Side-chain edits in a minibinder against a DUF4443 protein

The target was a DUF4443 domain-containing protein from a Nitrososphaerales archaeon.

Target sequence: MSRLQEFALVKMERGGCRLTESGVSIYRELAKMITQPKPVDAGPLSQGAWNYVILIRESAAKIRSGLEQRDAAVRAGASGATTVIYAAGRFSLPGVDVDVEKTYPSSFWRALRDLLNPKDGDTIIIVGASSAKAAERGALTAALQTLLADIQLSQKT

Starting binder sequence: MLSRKEFLKKLLPAAREVFEFLEEIEKKAGESDDDYEKFFSKFGPEERFFLLFAFSVFRFLNQ

Predicted complex (target, then binder):
Amino acid sequence: MSRLQEFALVKMERGGCRLTESGVSIYRELAKMITQPKPVDAGPLSQGAWNYVILIRESAAKIRSGLEQRDAAVRAGASGATTVIYAAGRFSLPGVDVDVEKTYPSSFWRALRDLLNPKDGDTIIIVGASSAKAAERGALTAALQTLLADIQLSQKT
Amino acid sequence: MLSRKEFLKKLLPAAREVFEFLEEIEKKAGESDDDYEKFFSKFGPEERFFLLFAFSVFRFLNQ
Repeated sequence: MSRLQEFALVKMERGGCRLTESGVSIYRELAKMITQPKPVDAGPLSQGAWNYVILIRESAAKIRSGLEQRDAAVRAGASGATTVIYAAGRFSLPGVDVDVEKTYPSSFWRALRDLLNPKDGDTIIIVGASSAKAAERGALTAALQTLLADIQLSQKT
Repeated sequence: MLSRKEFLKKLLPAAREVFEFLEEIEKKAGESDDDYEKFFSKFGPEERFFLLFAFSVFRFLNQ
């Protein structure tokens, strides 16, 4: 692979792929909206051998029951997902439990704060799967569902 | 800060190319973690995240 290839946002070089200058600019905007998916020990919230978390900034208003996020994760190969909202300094399950930490005490919630540093209005999705690849993809897909479900684009493919 | 629509308009030109490229890699690798991880070992963490995100955007919008 000694040939260089360049696309609009990425370029393939000897030794790997790099973001173009335009790609870096778009990546920076992405990072303002979501975190990278990260592996966690989900403890009592575990839904598979592998669990990943992703935080979506300023997204609580986009969450109804969390089922849309779970369905998106499962379509991408995950076993399941749990969606929590961070508000008033605590985690809640939408429409179910205003203080999930009280109902399900665990060191997991402290681990989430340390790992993701949530702010009021943020959403966190915990995705479990039988493989790391499926958990990671499930987390990304659930985050996309959250960010993009209400956007209508005229362009396809 | 870009709006979500402006963000997608900037992302979408590369997302089609990334989708087609990664779909070919997945066909060759199947569900083998070794081949998949070997491919992605060439990328830094940020590039890997961006590529997987772009792939996922394209797949999401083409459902």

All structures and binding outcomes were computed, not measured.

1. The first design introduced Phe49Asn, Phe53Tyr and Asn62His into binder helix 3. Phe49 had lain among target Tyr27, Leu30, Ile34 through Pro37, and Leu140, Phe53 against Leu30, Ile34 and Leu144, and Asn62 near Thr157. In summary, the prediction was a large setback. No reliable pose emerged. Adding polarity to this hydrophobic patch was a plausible cause, although no edit was isolated. The starting binder remained the current lead.

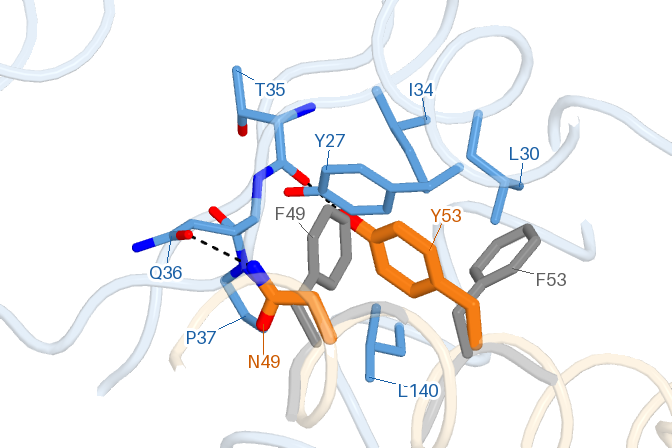
Phe49Asn and Phe53Tyr near target Tyr27, Leu30, Ile34 and Leu140, with old side chains gray, new ones orange and target residues blue. The close-ups each come from a single predicted structure, whose polar contacts are dashed; only those that persist from model to model count as bonds in the text.

2. Lys5Phe and Lys10Phe replaced helix 1 lysines that rested on target Ile151 and Ile26, respectively. The result was likely a poorer binder than the current lead. Phe10 kept its partner, but Phe5 only grazed Ile151, suggesting that the rings added hydrophobic surface without burying it.

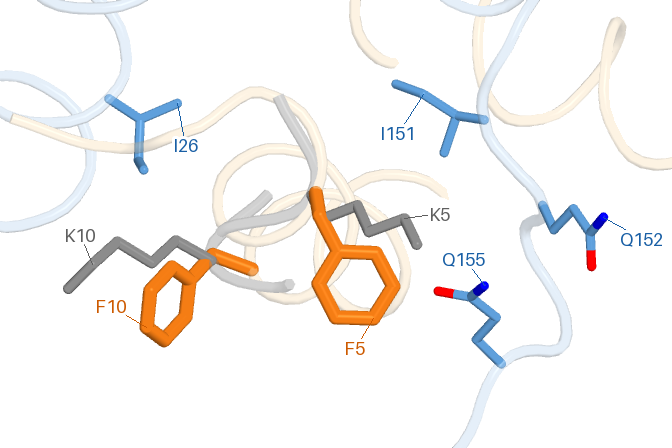
Lys5Phe and Lys10Phe near target Ile151 and Ile26.

3. Asn62Tyr changed a residue at the end of helix 3 that had brushed target Thr157. With it in place, the modelled binder appeared to match the current lead. Tyr62 found no lasting partner, which may explain why, although binder Leu52 and Phe55 gained contacts with target Glu136 and Arg137. The edit was not kept.

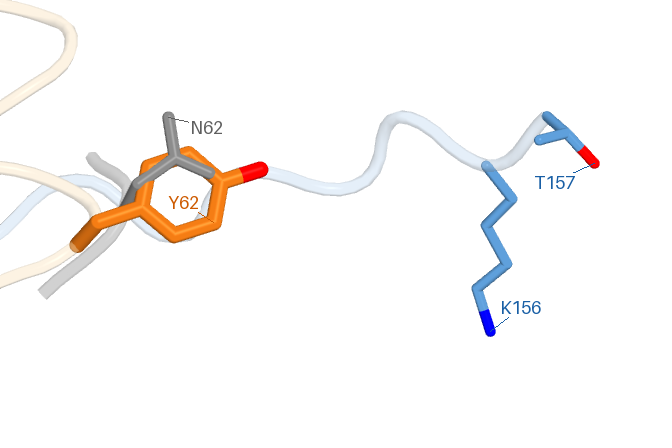
Asn62Tyr near target Lys156 and Thr157.

4. Arg4Tyr, Lys42Val and Arg48Phe altered one residue in each helix. Arg4 had formed a salt bridge with target Asp150, hydrogen-bonded to the Leu147 backbone and touched Lys62 and Ile151. Lys42 had skimmed target Gly15 through Cys17, and Arg48 had paired with target Glu136. Relative to the current lead, this design was predicted to bind far worse. It could not be placed confidently, perhaps because neutral side chains cannot replace salt bridges.

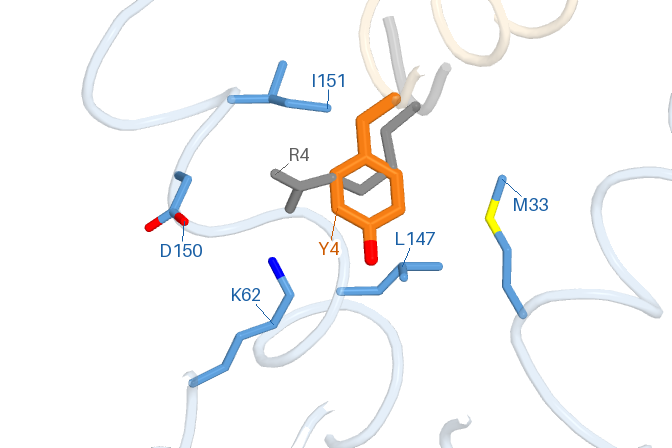
Arg4Tyr near target Lys62, Leu147, Asp150 and Ile151.

5. Leu8Tyr in helix 1 was combined with Glu31Ala in a loop and Val57Ile in helix 3. Leu8 had contacted target Leu148, Ile151 and Leu153, Glu31 had grazed Lys133, and Val57 had met Leu144. The variant was expected to show weaker binding than the current lead. Tyr8 lost target Leu148, Ala31 had no steady partner, and Ile57 retained Leu144. A hydroxyl may have been unwelcome among these aliphatic residues, though its effect was not isolated.

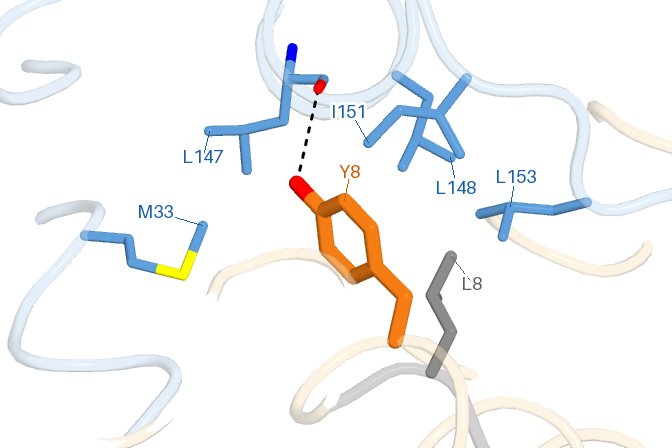
Leu8Tyr near target Leu148, Ile151 and Leu153.

6. Phe43Glu and Asn62Asp introduced acidic side chains. Phe43, in the loop before helix 3, had covered target Met12, Gly16 and Cys17, while Asn62 scarcely reached Thr157. Weaker binding to the target was computed. The pose was uncertain, but exchanging a packed ring for a charge, which is costly to bury, offered a possible explanation.

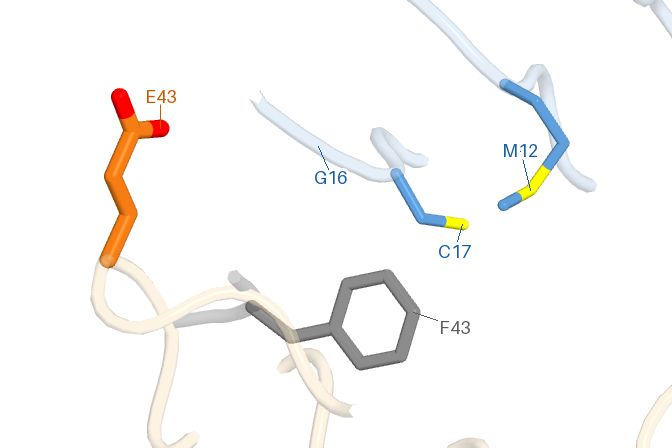
Phe43Glu, overlaid on the earlier design's pose, near target Met12, Gly16 and Cys17.

7. Leu8Phe was paired with Glu46Val in helix 3. Leu8 had adjoined target Leu148, Ile151 and Leu153, and Glu46 had leaned on target Tyr27. In summary, the prediction was an improvement, and this design became the current lead. Phe8 gave up target Ile151 but reached Leu144 and Leu147 while keeping Leu148 and Leu153. Val46 stayed on Tyr27, and binder Glu26 gained a salt bridge with target Lys133. A ring without tyrosine's hydroxyl probably suited the leucine cluster, and valine may have suited the aromatic neighbor, but neither edit was tested alone.

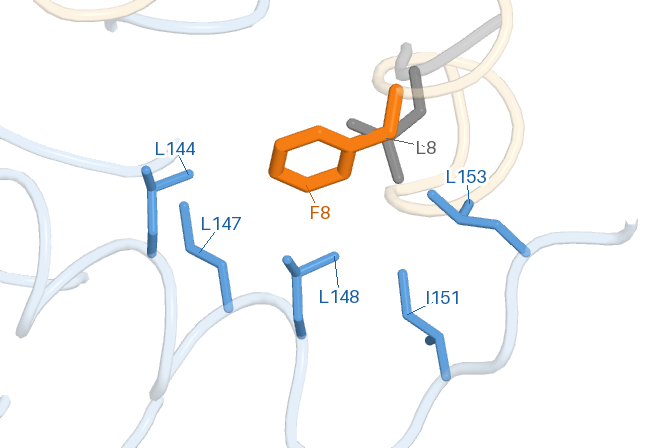
Leu8Phe near target Leu144, Leu147, Leu148 and Leu153.

8. Leu11Met and Leu12His in helix 1 accompanied Ser56His in helix 3. Leu11 had lightly touched target Leu9 and Ile26, Leu12 had no steady partner, and Ser56 had skimmed target Leu140, Thr141 and Leu144. The modelled result was likely a poorer binder than the current lead. Met11 settled on target Leu9 and His56 on Arg137 and Leu140, while His12 stayed free. These closer contacts did not explain the decline.

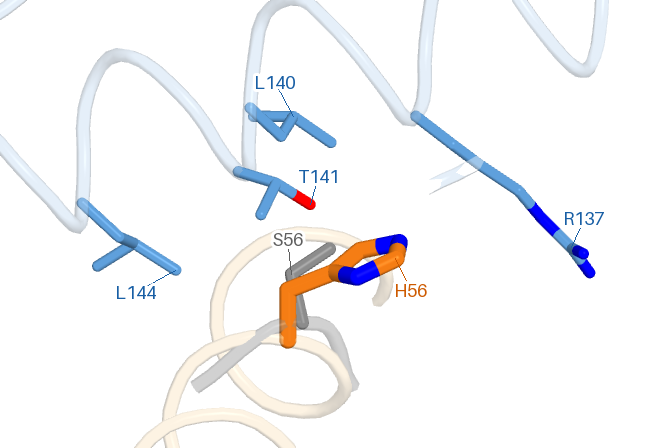
Ser56His near target Arg137, Leu140, Thr141 and Leu144.

9. Lys9Glu and Ala14Ile in helix 1 were joined by Phe58Ile in helix 3. Lys9 had grazed target Leu153, Ala14 had touched target Leu9, and Phe58 had no lasting contact. With these edits in place, the binder was predicted to outbind the current lead, which it replaced. Ile14 stayed on target Leu9, Glu9 and Ile58 lacked steady partners, and binder Lys42 gained a backbone-to-backbone hydrogen bond with target Cys17. Isoleucine may have covered the leucine better than alanine did, but no single edit could be credited.

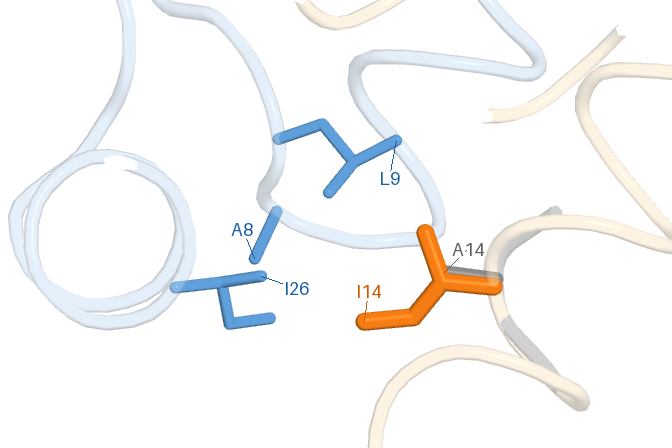
Ala14Ile near target Ala8, Leu9 and Ile26.

10. Leu61Ser and Gln63Lys altered the binder's C-terminal end, where Leu61 had rested on target Leu153 and Gln63 had hydrogen-bonded to target Arg75. Relative to the current lead, the pair was predicted to bind far worse. Ser61 hardly reached Leu153, and Lys63 lost the hydrogen bond. Serine was probably too small and polar, and the arginine may have repelled lysine.

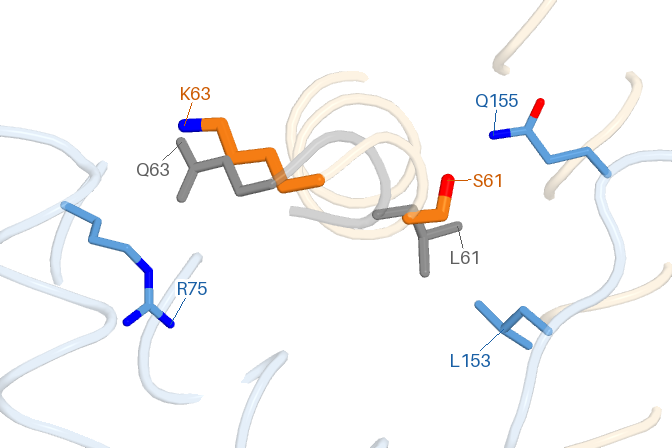
Leu61Ser and Gln63Lys near target Leu153 and Arg75.

11. Leu61Glu alone replaced the same helix 3 leucine beside target Leu153. The variant was expected to show weaker binding than the current lead. Glu61 made no steady contact, supporting the inference that this position needed a hydrophobic side chain.

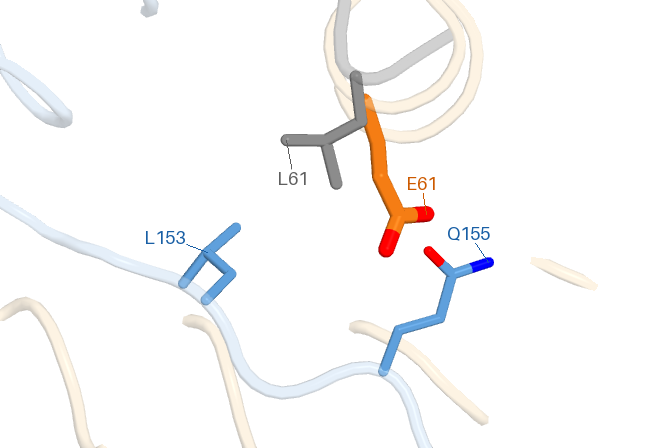
Leu61Glu near target Leu153 and Gln155.

12. Tyr36Phe changed a helix 2 residue that had lain against target Lys133 and hydrogen-bonded to Arg137. Tighter binding to the target was computed, and this design became the current lead. Phe36 merely brushed Arg137, so the contacts did not explain the gain. The hydrogen bond may not have repaid the cost of stripping water from its partners.

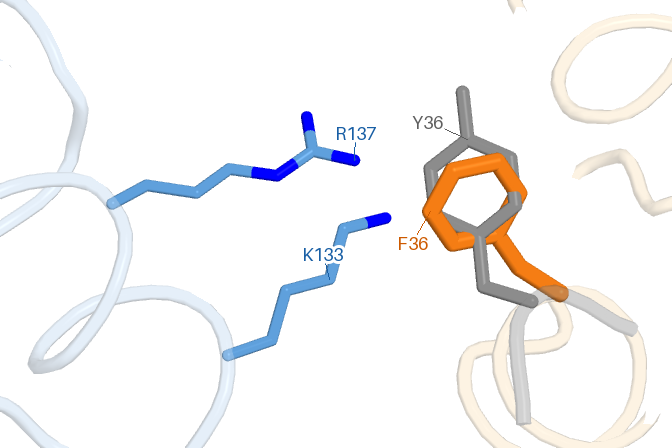
Tyr36Phe near target Lys133 and Arg137.

13. Phe43Tyr was combined with Leu52Arg in helix 3. Phe43 had contacted target Cys17, and Leu52 had skimmed target Glu136 and Leu140. In summary, the prediction was a setback. Tyr43 retained Cys17, and Arg52 formed a salt bridge with Glu136. Binder Arg48, Glu26 and Gln63 lost their polar links to target Glu136, Lys133 and Arg75, respectively, which may have outweighed the new bridge.

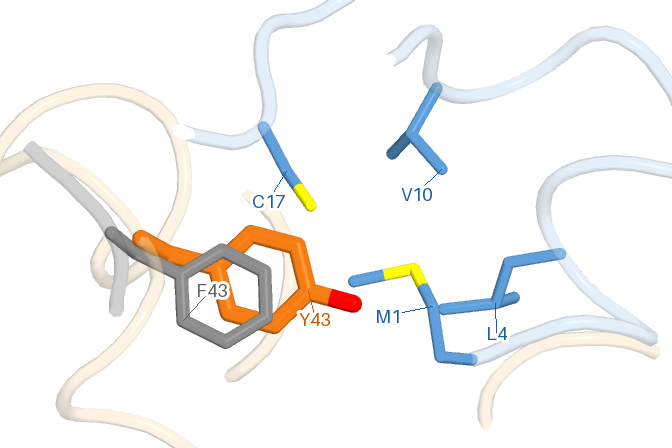
Phe43Tyr near target Met1, Leu4, Val10 and Cys17.

14. Phe43Tyr was next made alone, on the loop ring that met target Cys17. The modelled binder was likely on par with the current lead. Tyr43 preserved that contact, suggesting that the hydroxyl was tolerated but added nothing. The edit was not kept.

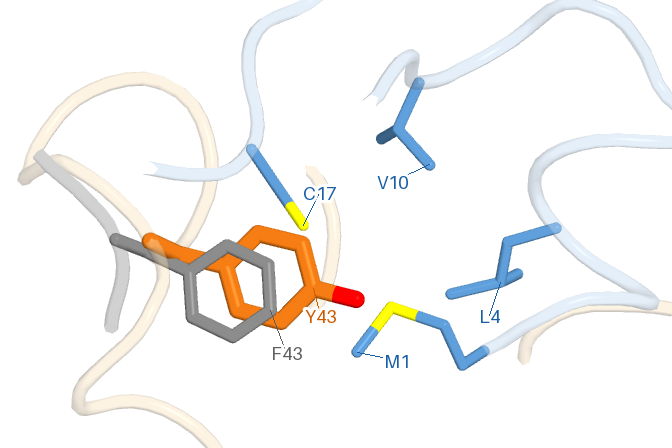
Phe43Tyr alone, near target Val10 and Cys17.

15. Leu52Arg alone replaced the leucine bordering target Glu136 and Leu140. With it in place, the binder was predicted to underperform the current lead. Arg52 again paired with target Glu136, and binder Arg48, Glu26 and Gln63 lost the same links as in design 13. This edit therefore probably explained that setback, with the new arginine displacing Arg48 from its partner.

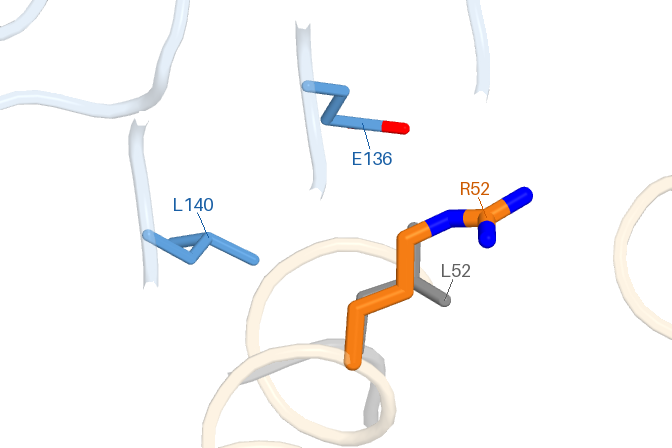
Leu52Arg near target Glu136 and Leu140.

16. Leu2Met in the N-terminal loop accompanied Pro13Ala in helix 1 and Asp33Glu in helix 2. Leu2 had touched target Glu29, Pro13 had no steady partner, and Asp33 had formed a salt bridge with target Lys133. Relative to the current lead, this design was predicted to bind far worse. Met2 kept Glu29 and the Ala13 backbone hydrogen-bonded to target Gln155, but Glu33 lost the bridge, and binder Glu9 and Leu12 left target Leu153. The longer acid may have fitted poorly, or removing proline may have reshaped helix 1.

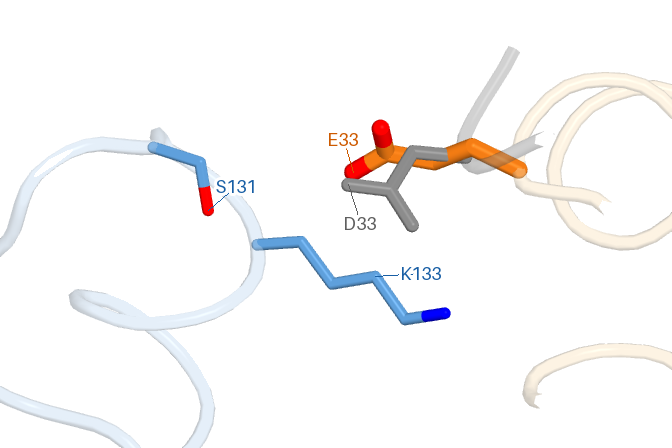
Asp33Glu near target Ser131 and Lys133.

Design 12 was the best overall, carrying Leu8Phe, Lys9Glu, Ala14Ile, Tyr36Phe, Glu46Val and Phe58Ile. It had a confidently modelled interface and was predicted to bind far better than the starting binder.

Final binder sequence: MLSRKEFFEKLLPIAREVFEFLEEIEKKAGESDDDFEKFFSKFGPVERFFLLFAFSVIRFLNQ

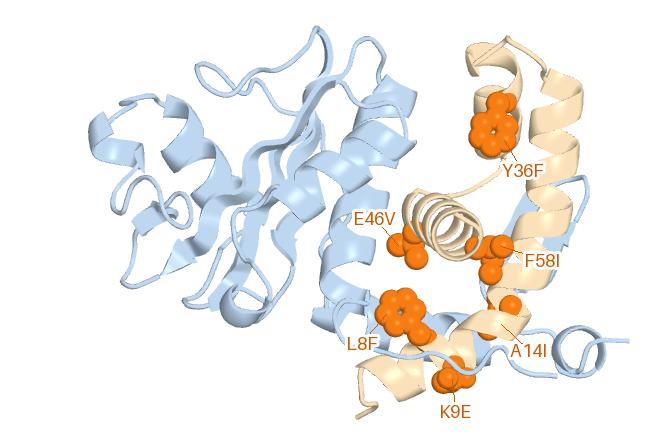
The final complex, with the target pale blue, the binder pale orange and side chains that differ from the start as orange spheres.

The predictions favored a broad hydrophobic face on binder helices 1 and 3. Phe7, Phe49, Phe50 and Phe53 covered the target patch around Ile26, Tyr27, Leu30 and Ile34, while binder Phe8, Val57, Phe60 and Leu61 covered the target leucines from Leu144 to Leu153. Binder Ile14 and Val46, each gained alongside other edits, supplied branched nonpolar groups against target Leu9 and Tyr27. Binder position 43 accepted phenylalanine or tyrosine, whereas position 36 favored phenylalanine. Around this face, binder Arg48 paired with target Glu136, Glu26 and Asp33 with target Lys133, and Gln63 with target Arg75.

The predictions disfavored a polar residue at binder position 61 and a competing arginine at 52. Less directly, combined edits argued against adding polarity at 8, 49 or 53, placing an acid at 43, lengthening Asp33, or removing Arg4, Pro13 or Arg48.